Student: A tryptophan in a loop stands out at this site on YhjH, a cyclic di-GMP phosphodiesterase from Yokenella regensburgei. The target sequence is MTRDVFVTLNIDDEIADYILDNQDIAEFLLQHRFLRLEIDEAFSEFHSKSKMIKLRMLSQLSHLWLGGFGGGLTNLTLLERVSFEYIKLDRLFFLSHFDTHSLYHLCSYASRSSQGIIVDGVDNEEQQQASWALGAVAASGELWKPLNYCAGE

The starting minibinder, 63 residues long, is SFLLTLAPPLNSGNPPEAIPIYEKLVKRILKPRAKKKGDDDDDVEEELENAKFDYKNIVIFFP

Modelled complex:
């Protein structure tokens, strides 16, 4: 891609069905390849023996991101069945577990299953060091507030 | 919720161009849904305002 920006739209089952039912929305996604669709662990196909048909159809329109990882019913076998470009760690899960071996191993597994993990909620230097120790490739949070203004010019 | 993610390097992403495109997508999704639910124009405008770019939604990729 010639652009160095991603813009993600968080979608639930209702929005996913709307996208798949509307060719003009599907064509819009295909015309703007920097757009991404973000799915969280509550998405219905993660909680059944589904054929993952909706996720496969969505993946033809855009790369998929997994959000809220670790914040709910985390099913690690789904990471083997669905290819996510990036996996975003749940903010509260990161904040409460960042100094644990369990989180480190979880992030190592997620990183091997994707292009890397993203940490949300990095508001201070300690949390930044923790995100690096977990192997995060990207982060968001208050620590980058002045840089965000420059990026949004 | 809507997320703008900036990947390194940030110099070629053209964030000002990406924001209007994203807002078009959101409007195409939100306006028909609001109409089905019987929301009025004020409710739609509130949803669009909440979807506007917020600097806290920027993700920074490490070098």
């Amino acid at each position: 891609m010639t652009r160095d920006v991603f813009v993600t739209l968080n979608i639930d089952d209702e929005i996913a069905d709307y996208i798949l039912d509307n060719q003009d929305i599907a064509e819009f996604l295909l015309q703007h390849r920097f757009l991404r669709l973000e799915i969280d662990e509550a998405f219905s196909e993660f909680h059944s023996k589904s054929k993952m048909i909706k996720l496969r159809m969505l993946s033809q329109l855009s790369h998929l991101w997994l959000g809220g990882f670790g914040g709910g019913l985390t099913n690690l076998t789904l990471l083997e069945r669905v290819s996510f470009e990036y996996i975003k760690l749940d903010r509260l899960f990161f904040l409460s577990h960042f100094d644990t071996h369990s989180l480190y191993h979880l992030c190592s597994y997620a990183s091997r299953s994707s292009q890397g993990i993203i940490v949300d909620g990095v508001d201070n230097e300690e949390q930044q060091q923790a995100s690096w120790a977990l192997g995060a490739v990207a982060a968001s949070g208050e620590l980058w507030k002045p840089l965000n203004y420059c990026a949004g010019e | 919720s809507f997320l703008l993610t900036l990947a390194p390097p940030l110099n070629s992403g053209n964030p000002p161009e990406a924001i209007p495109i994203y807002e078009k997508l959101v409007k195409r999704i939100l306006k028909p849904r609001a109409k089905k639910k019987g929301d009025d124009d004020d409710d739609v405008e509130e949803e669009l305002e909440n979807a506007k770019f917020d600097y806290k939604n920027i993700v920074i990729f490490f070098p």

Tutor: Every structure and outcome here is computed, with nothing measured. Each step changes binder residues and is compared with the best design so far.

Student: The start has no reliable placement, so its contacts are unknown. What about P9S and Y55P, both in strands?

Tutor: They are predicted to be harmless, but the placement stays uncertain and we keep the start.

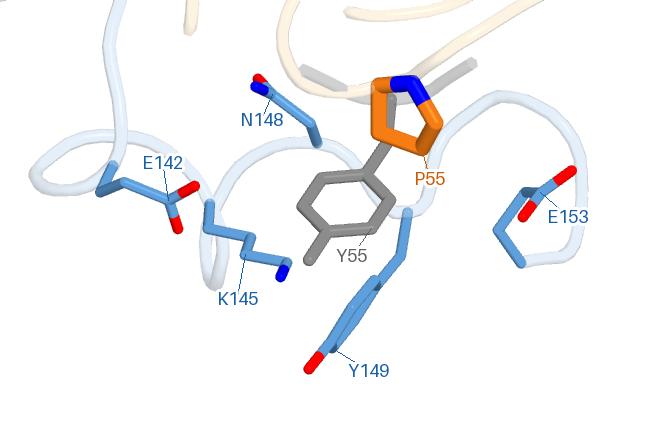
Y55P near target K145, N148 and Y149, with the old side chain gray, the new one orange and target residues blue. In every panel, a dashed line is a polar contact in that particular model; the discussion ignores those that don't recur across predictions.

Student: And P8A in the first strand with P32A in the helix, again without known contacts?

Tutor: That comes out far ahead in the prediction, and both carry forward. A8 meets target V5, and A32 meets target Y18. Replacing proline restores a backbone NH, which may steady strand and helix, though neither change is tested alone.

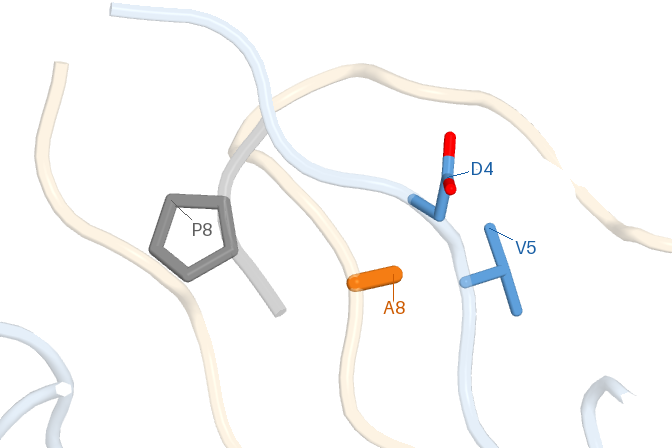
P8A by target D4 and V5, with the old binder laid onto the new pose.

Student: Next come A32V and F61Y. A32 touches target Y18; F61, in the third strand, touches target R3, F6, Y86, V137 and A138.

Tutor: The prediction is about level, so neither is kept. V32 adds target N22, while Y61 holds only target A138. The contacts don't explain why that loss costs so little.

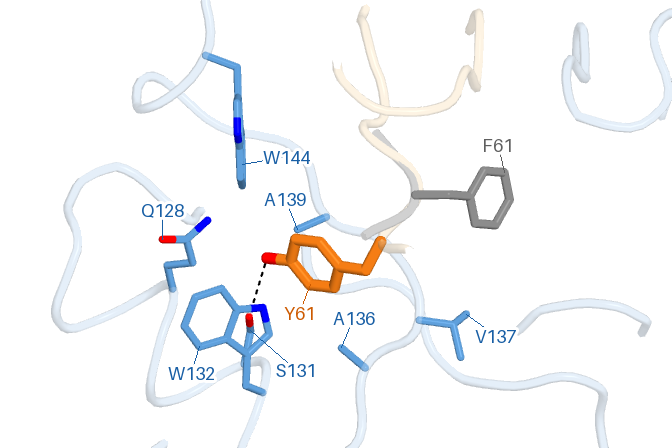
F61Y with target W132, V137 and W144.

Student: What about A7E and L10E? Strand residue A7 has a backbone hydrogen bond to target F6 and touches target W65; loop residue L10 touches target W144.

Tutor: They are computed to be unfavorable. E7 loses that bond and the tryptophan, and E10 has no lasting partner. Carboxylates probably suit these aromatic surroundings poorly.

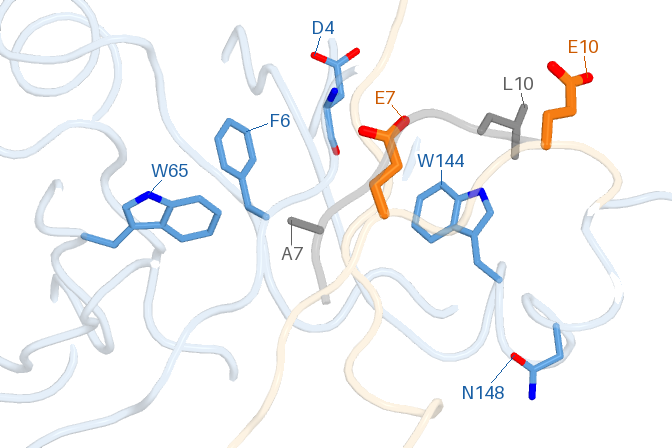
A7E and L10E with target F6, W65 and W144.

Student: How about R33Y and K56L? R33, in the helix, lies against target Y18; loop residue K56 has no regular partner.

Tutor: This step falls far behind in the prediction. Y33 still meets target Y18 and L56 finds nothing, while binder I29 loses target Y18. Removing positive charge near target E14 might matter, but the cause is unclear.

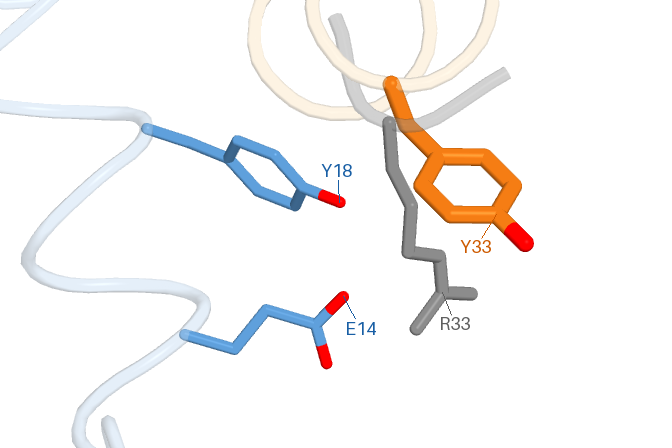
R33Y beside target E14 and Y18.

Student: And R28K with I58V? Helical R28 forms a salt bridge with target D24 and touches target I25 and F28; loop residue I58 touches target P146 and Y149.

Tutor: Both together are predicted to be harmless, and are not adopted. K28 preserves all those contacts, suggesting either positive side chain serves. V58 retains only target P146.

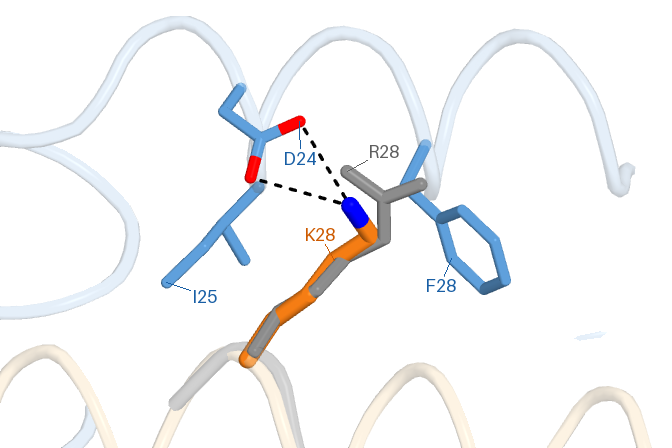
R28K with target D24, I25 and F28.

Student: What of P15A in a loop and K24E in the helix? P15 touches target V5, and K24 target F28.

Tutor: The prediction hardly moves, so the best design so far stands. A15 only grazes the target, and E24 still meets target F28, perhaps through its carbon stem. Binder R28 trades its salt bridge for a backbone hydrogen bond.

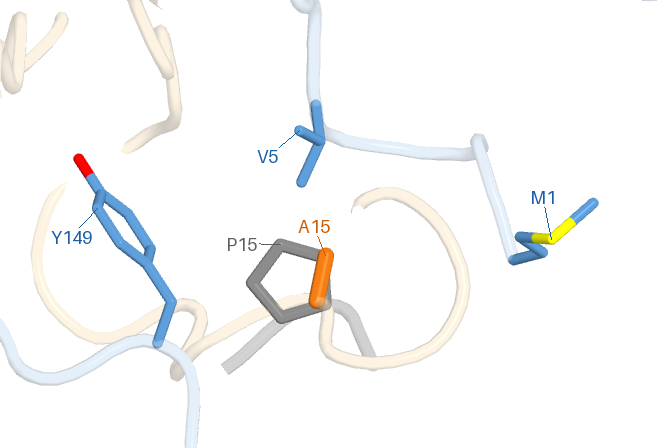
P15A with target M1, V5 and Y149.

Student: Now I21M and F62L. Helical I21 touches target F28, H32 and F34. Loop residue F62 nestles among target Q128, W132, A136 through A139 and W144, with a backbone bond to V137.

Tutor: The pair comes out behind in the prediction. M21 loses target F28; L62 keeps the bond but loses several neighbors, including target W132. Leucine may underfill that pocket.

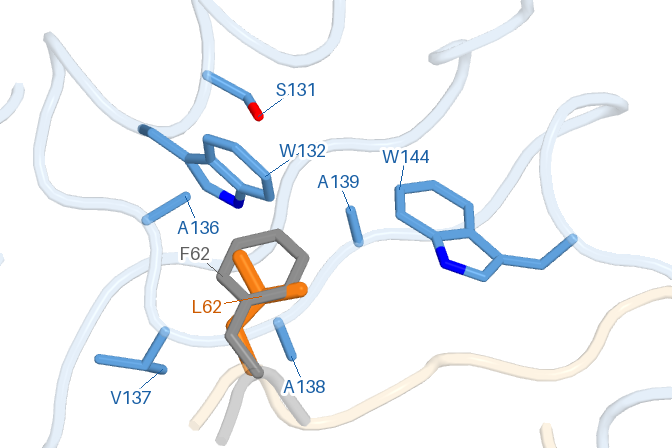
F62L among target W132, V137 and W144.

Student: What about A7L and Y55L? A7 has its partners, target F6 and W65, and Y55 touches target Y149.

Tutor: They are predicted to be harmful. L55 loses contact, and L7, like E7, loses the backbone bond and target W65. Position 7 may simply lack room for more than a small side chain.

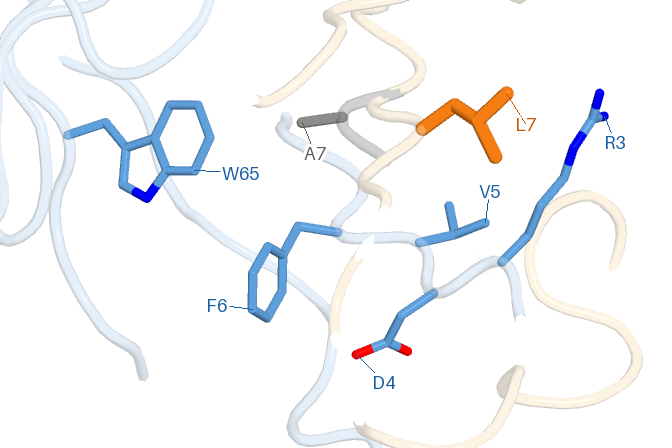
A7L near target V5, F6 and W65.

Student: And L4A with F61M? L4, in the first strand, touches target V7; F61 lies by target F6, Y86 and V137.

Tutor: This is computed to be unfavorable. M61 keeps those neighbors, but A4 loses contact and the binder shifts, breaking the backbone bond from binder T5 to target T8. Disturbed strand pairing is a plausible cause.

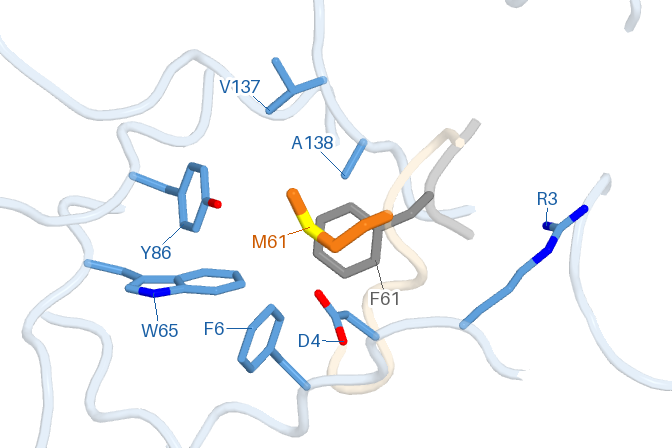
F61M with target F6, Y86 and V137.

Student: Next, F2I and L10R? Strand residue F2 touches target L9 and I15, and L10 target W144.

Tutor: The prediction puts them behind. I2 loses target I15, and R10 only brushes target W144. L10 also loses that tryptophan in harmless steps, so the shorter reach at position 2 may matter more.

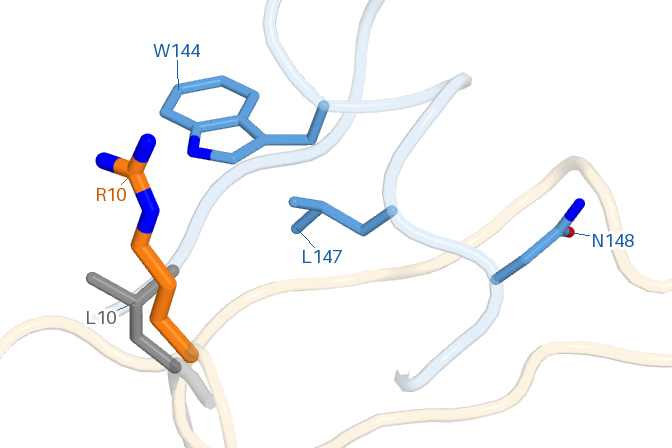
L10R near target W144 and L147.

Student: What about R33F and F62N, taking R33 from target Y18 and F62 from the pocket between target W132 and W144?

Tutor: They are computed to be strongly unfavorable. F33 touches target E14, I15 and Y18, but N62 retains only its backbone bond. An emptied hydrophobic pocket is a likely cost, though both steps placing a ring at 33 fare very poorly.

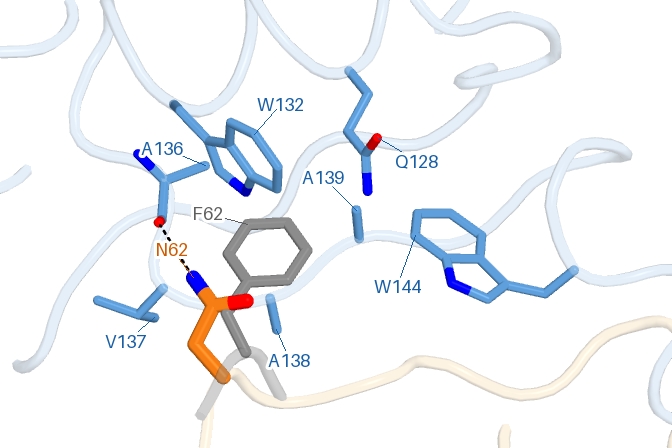
F62N with target W132, V137 and W144.

Student: And P9S with Y22F? P9 now touches target R3, and helical Y22 touches target V7 and L9.

Tutor: These are predicted to be harmless, and are left out. S9 skims target D4, while F22 adds target L35. The tyrosine hydroxyl seems dispensable here.

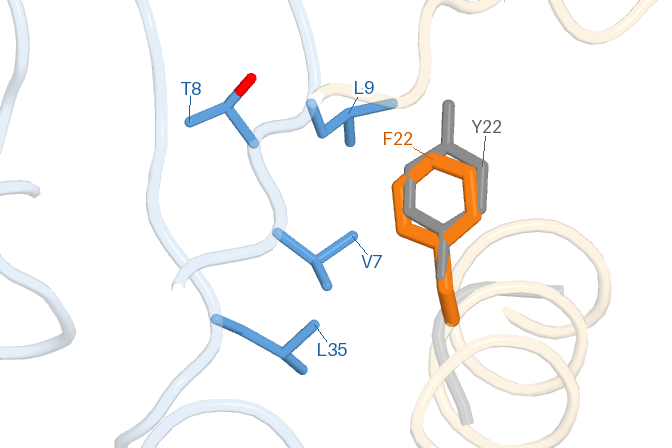
Y22F with target V7, L9 and L35.

Student: How about A18K and Y22M in the helix? A18 touches target F34, and Y22 target V7 and L9.

Tutor: They are predicted to be very helpful, and join the best design so far. K18 adds target V5; M22 adds target T8 and L35. Since F22 also reaches target L35 without benefit, methionine's flexibility or lysine's long stem may be responsible.

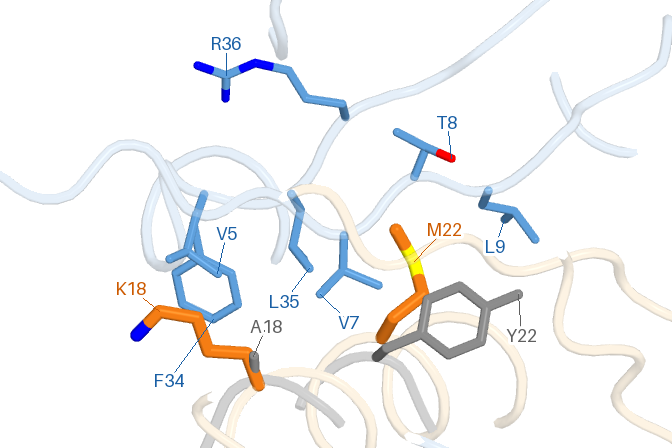
Y22M and A18K with target V5, V7, L9, F34 and L35.

Student: Then L4Q and V26Y? L4 now just brushes target T8 and L9, while helical V26 rests against target L9.

Tutor: That lands far behind in the prediction. Q4 has no partner, Y26 scarcely reaches target L9, and the binder shifts, losing the bond from its L3 to target N10. Tyrosine may be too bulky, or position 4 may need its leucine.

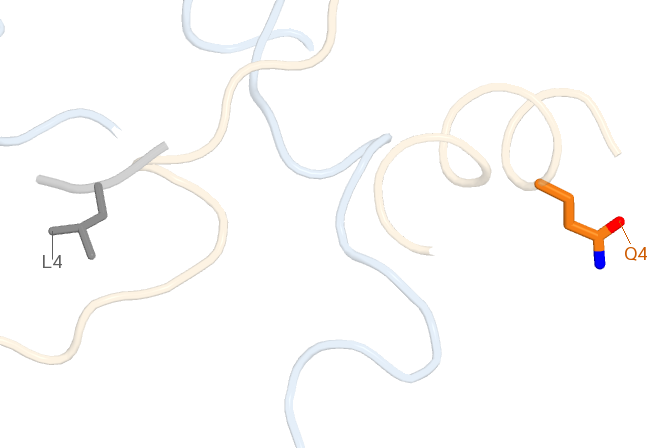
L4Q, with the old binder laid onto the new pose and no target residue close enough to draw.

Student: What about Y55P with N57K? Y55 now has no regular partner, and loop residue N57 hydrogen bonds to target N148.

Tutor: They are computed to be unfavorable. P55 grazes target P146 and K57 grazes target S140. Losing the hydrogen bond may contribute; Y55P's earlier harmless result says little, given that uncertain placement.

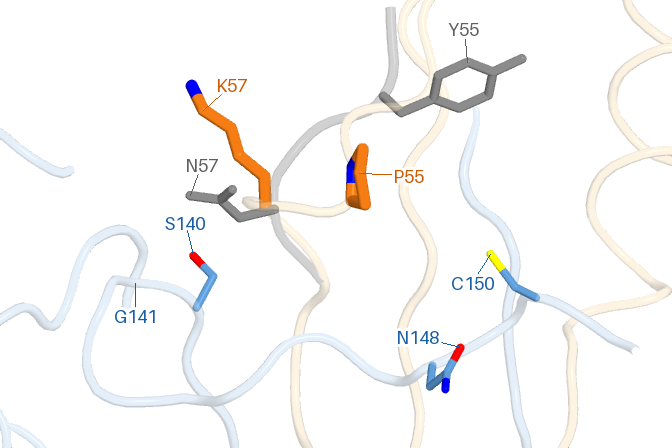
N57K and Y55P near target S140 and N148.

Student: And L3N with K56V? Strand residue L3 touches target N10 and bonds to its backbone; K56 sits near the like charge of target K88.

Tutor: They come out behind in the prediction. N3 keeps its contacts and V56 removes the apparent repulsion, so local contacts don't explain it. Elsewhere, binder R33 loses a salt bridge with target E14.

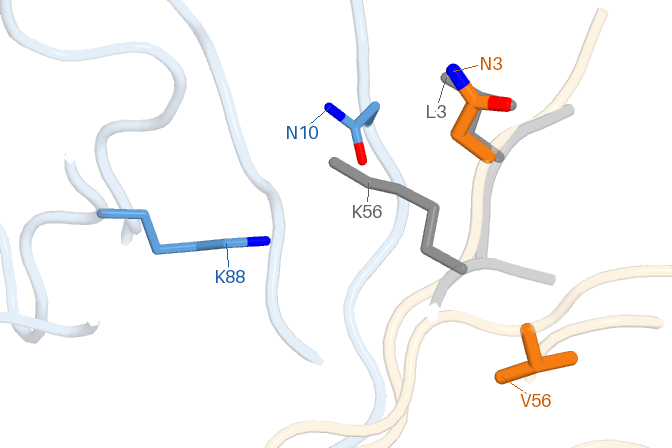
L3N and K56V with target N10 and K88.

Student: What about P9R with K56V? P9 skims target D4 and V5, and K56 neighbors target K88.

Tutor: This step is predicted to be very harmful. R9 finds no partner, V56 makes only glancing contacts, and the binder shifts, pulling its F2 and L3 off their partners. Disrupted strand pairing probably contributes.

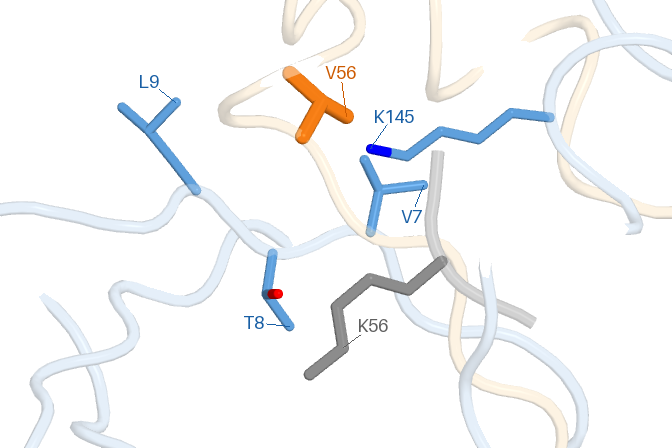
K56V near target V7, T8, L9 and K145, with the old binder laid onto the new pose.

Student: And K56V with I58L? K56 is near target K88; I58 now touches target L147 and N148, with a backbone hydrogen bond to the latter.

Tutor: The result is computed to be unfavorable. V56 has no partner, and L58 loses target N148. Every step replacing K56 loses ground, hinting that lysine is useful, although it never changes alone.

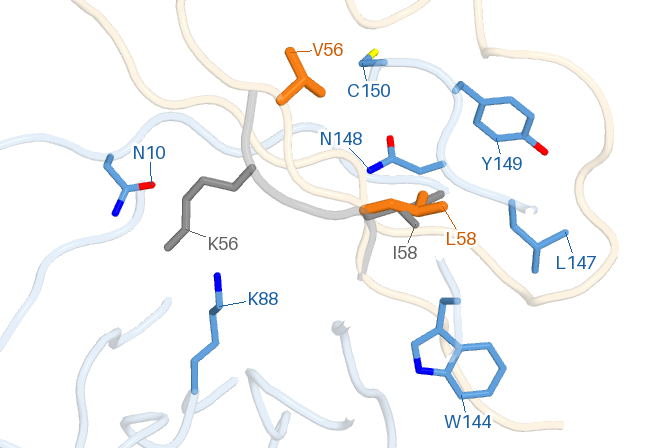
I58L and K56V with target K88, L147 and N148.

Student: Which design is best overall?

Tutor: The one carrying P8A, P32A, A18K and Y22M, far ahead of the start and with a confidently predicted interface: SFLLTLAAPLNSGNPPEKIPIMEKLVKRILKARAKKKGDDDDDVEEELENAKFDYKNIVIFFP

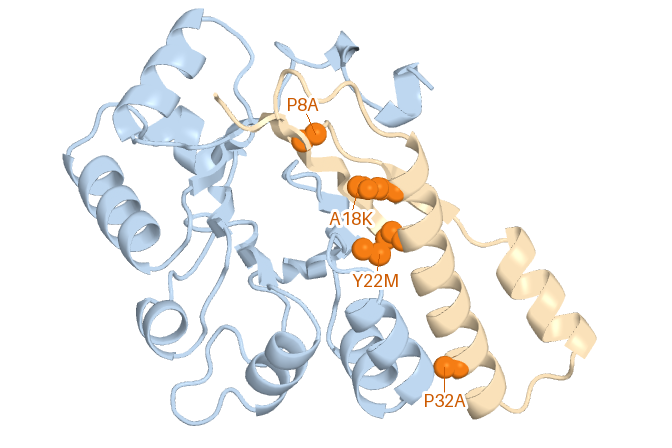
The final complex, with the target pale blue, the binder pale orange and side chains that differ from the start as orange spheres.

Student: So what does this target want?

Tutor: The predictions favor a strand whose residues 3, 5 and 7 pair with the backbone of target N10, T8 and F6, with phenylalanine at 2 and alanine at 7 and 8. They favor a helix laying K18, I21, M22 and a compact V26 against the target's hydrophobic face, with A32 by target Y18 and positive residues at 28 and 33 facing target D24 and E14. At the far end, they favor N57 and I58 bonding to target N148, a ring at 61, and F62 between target W132 and W144.

Since changes come in pairs, the warnings are inferences: avoid proline at 8 and 32, bulk at 7 and 26, rings at 33, smaller side chains at 62, and replacing L4 or K56.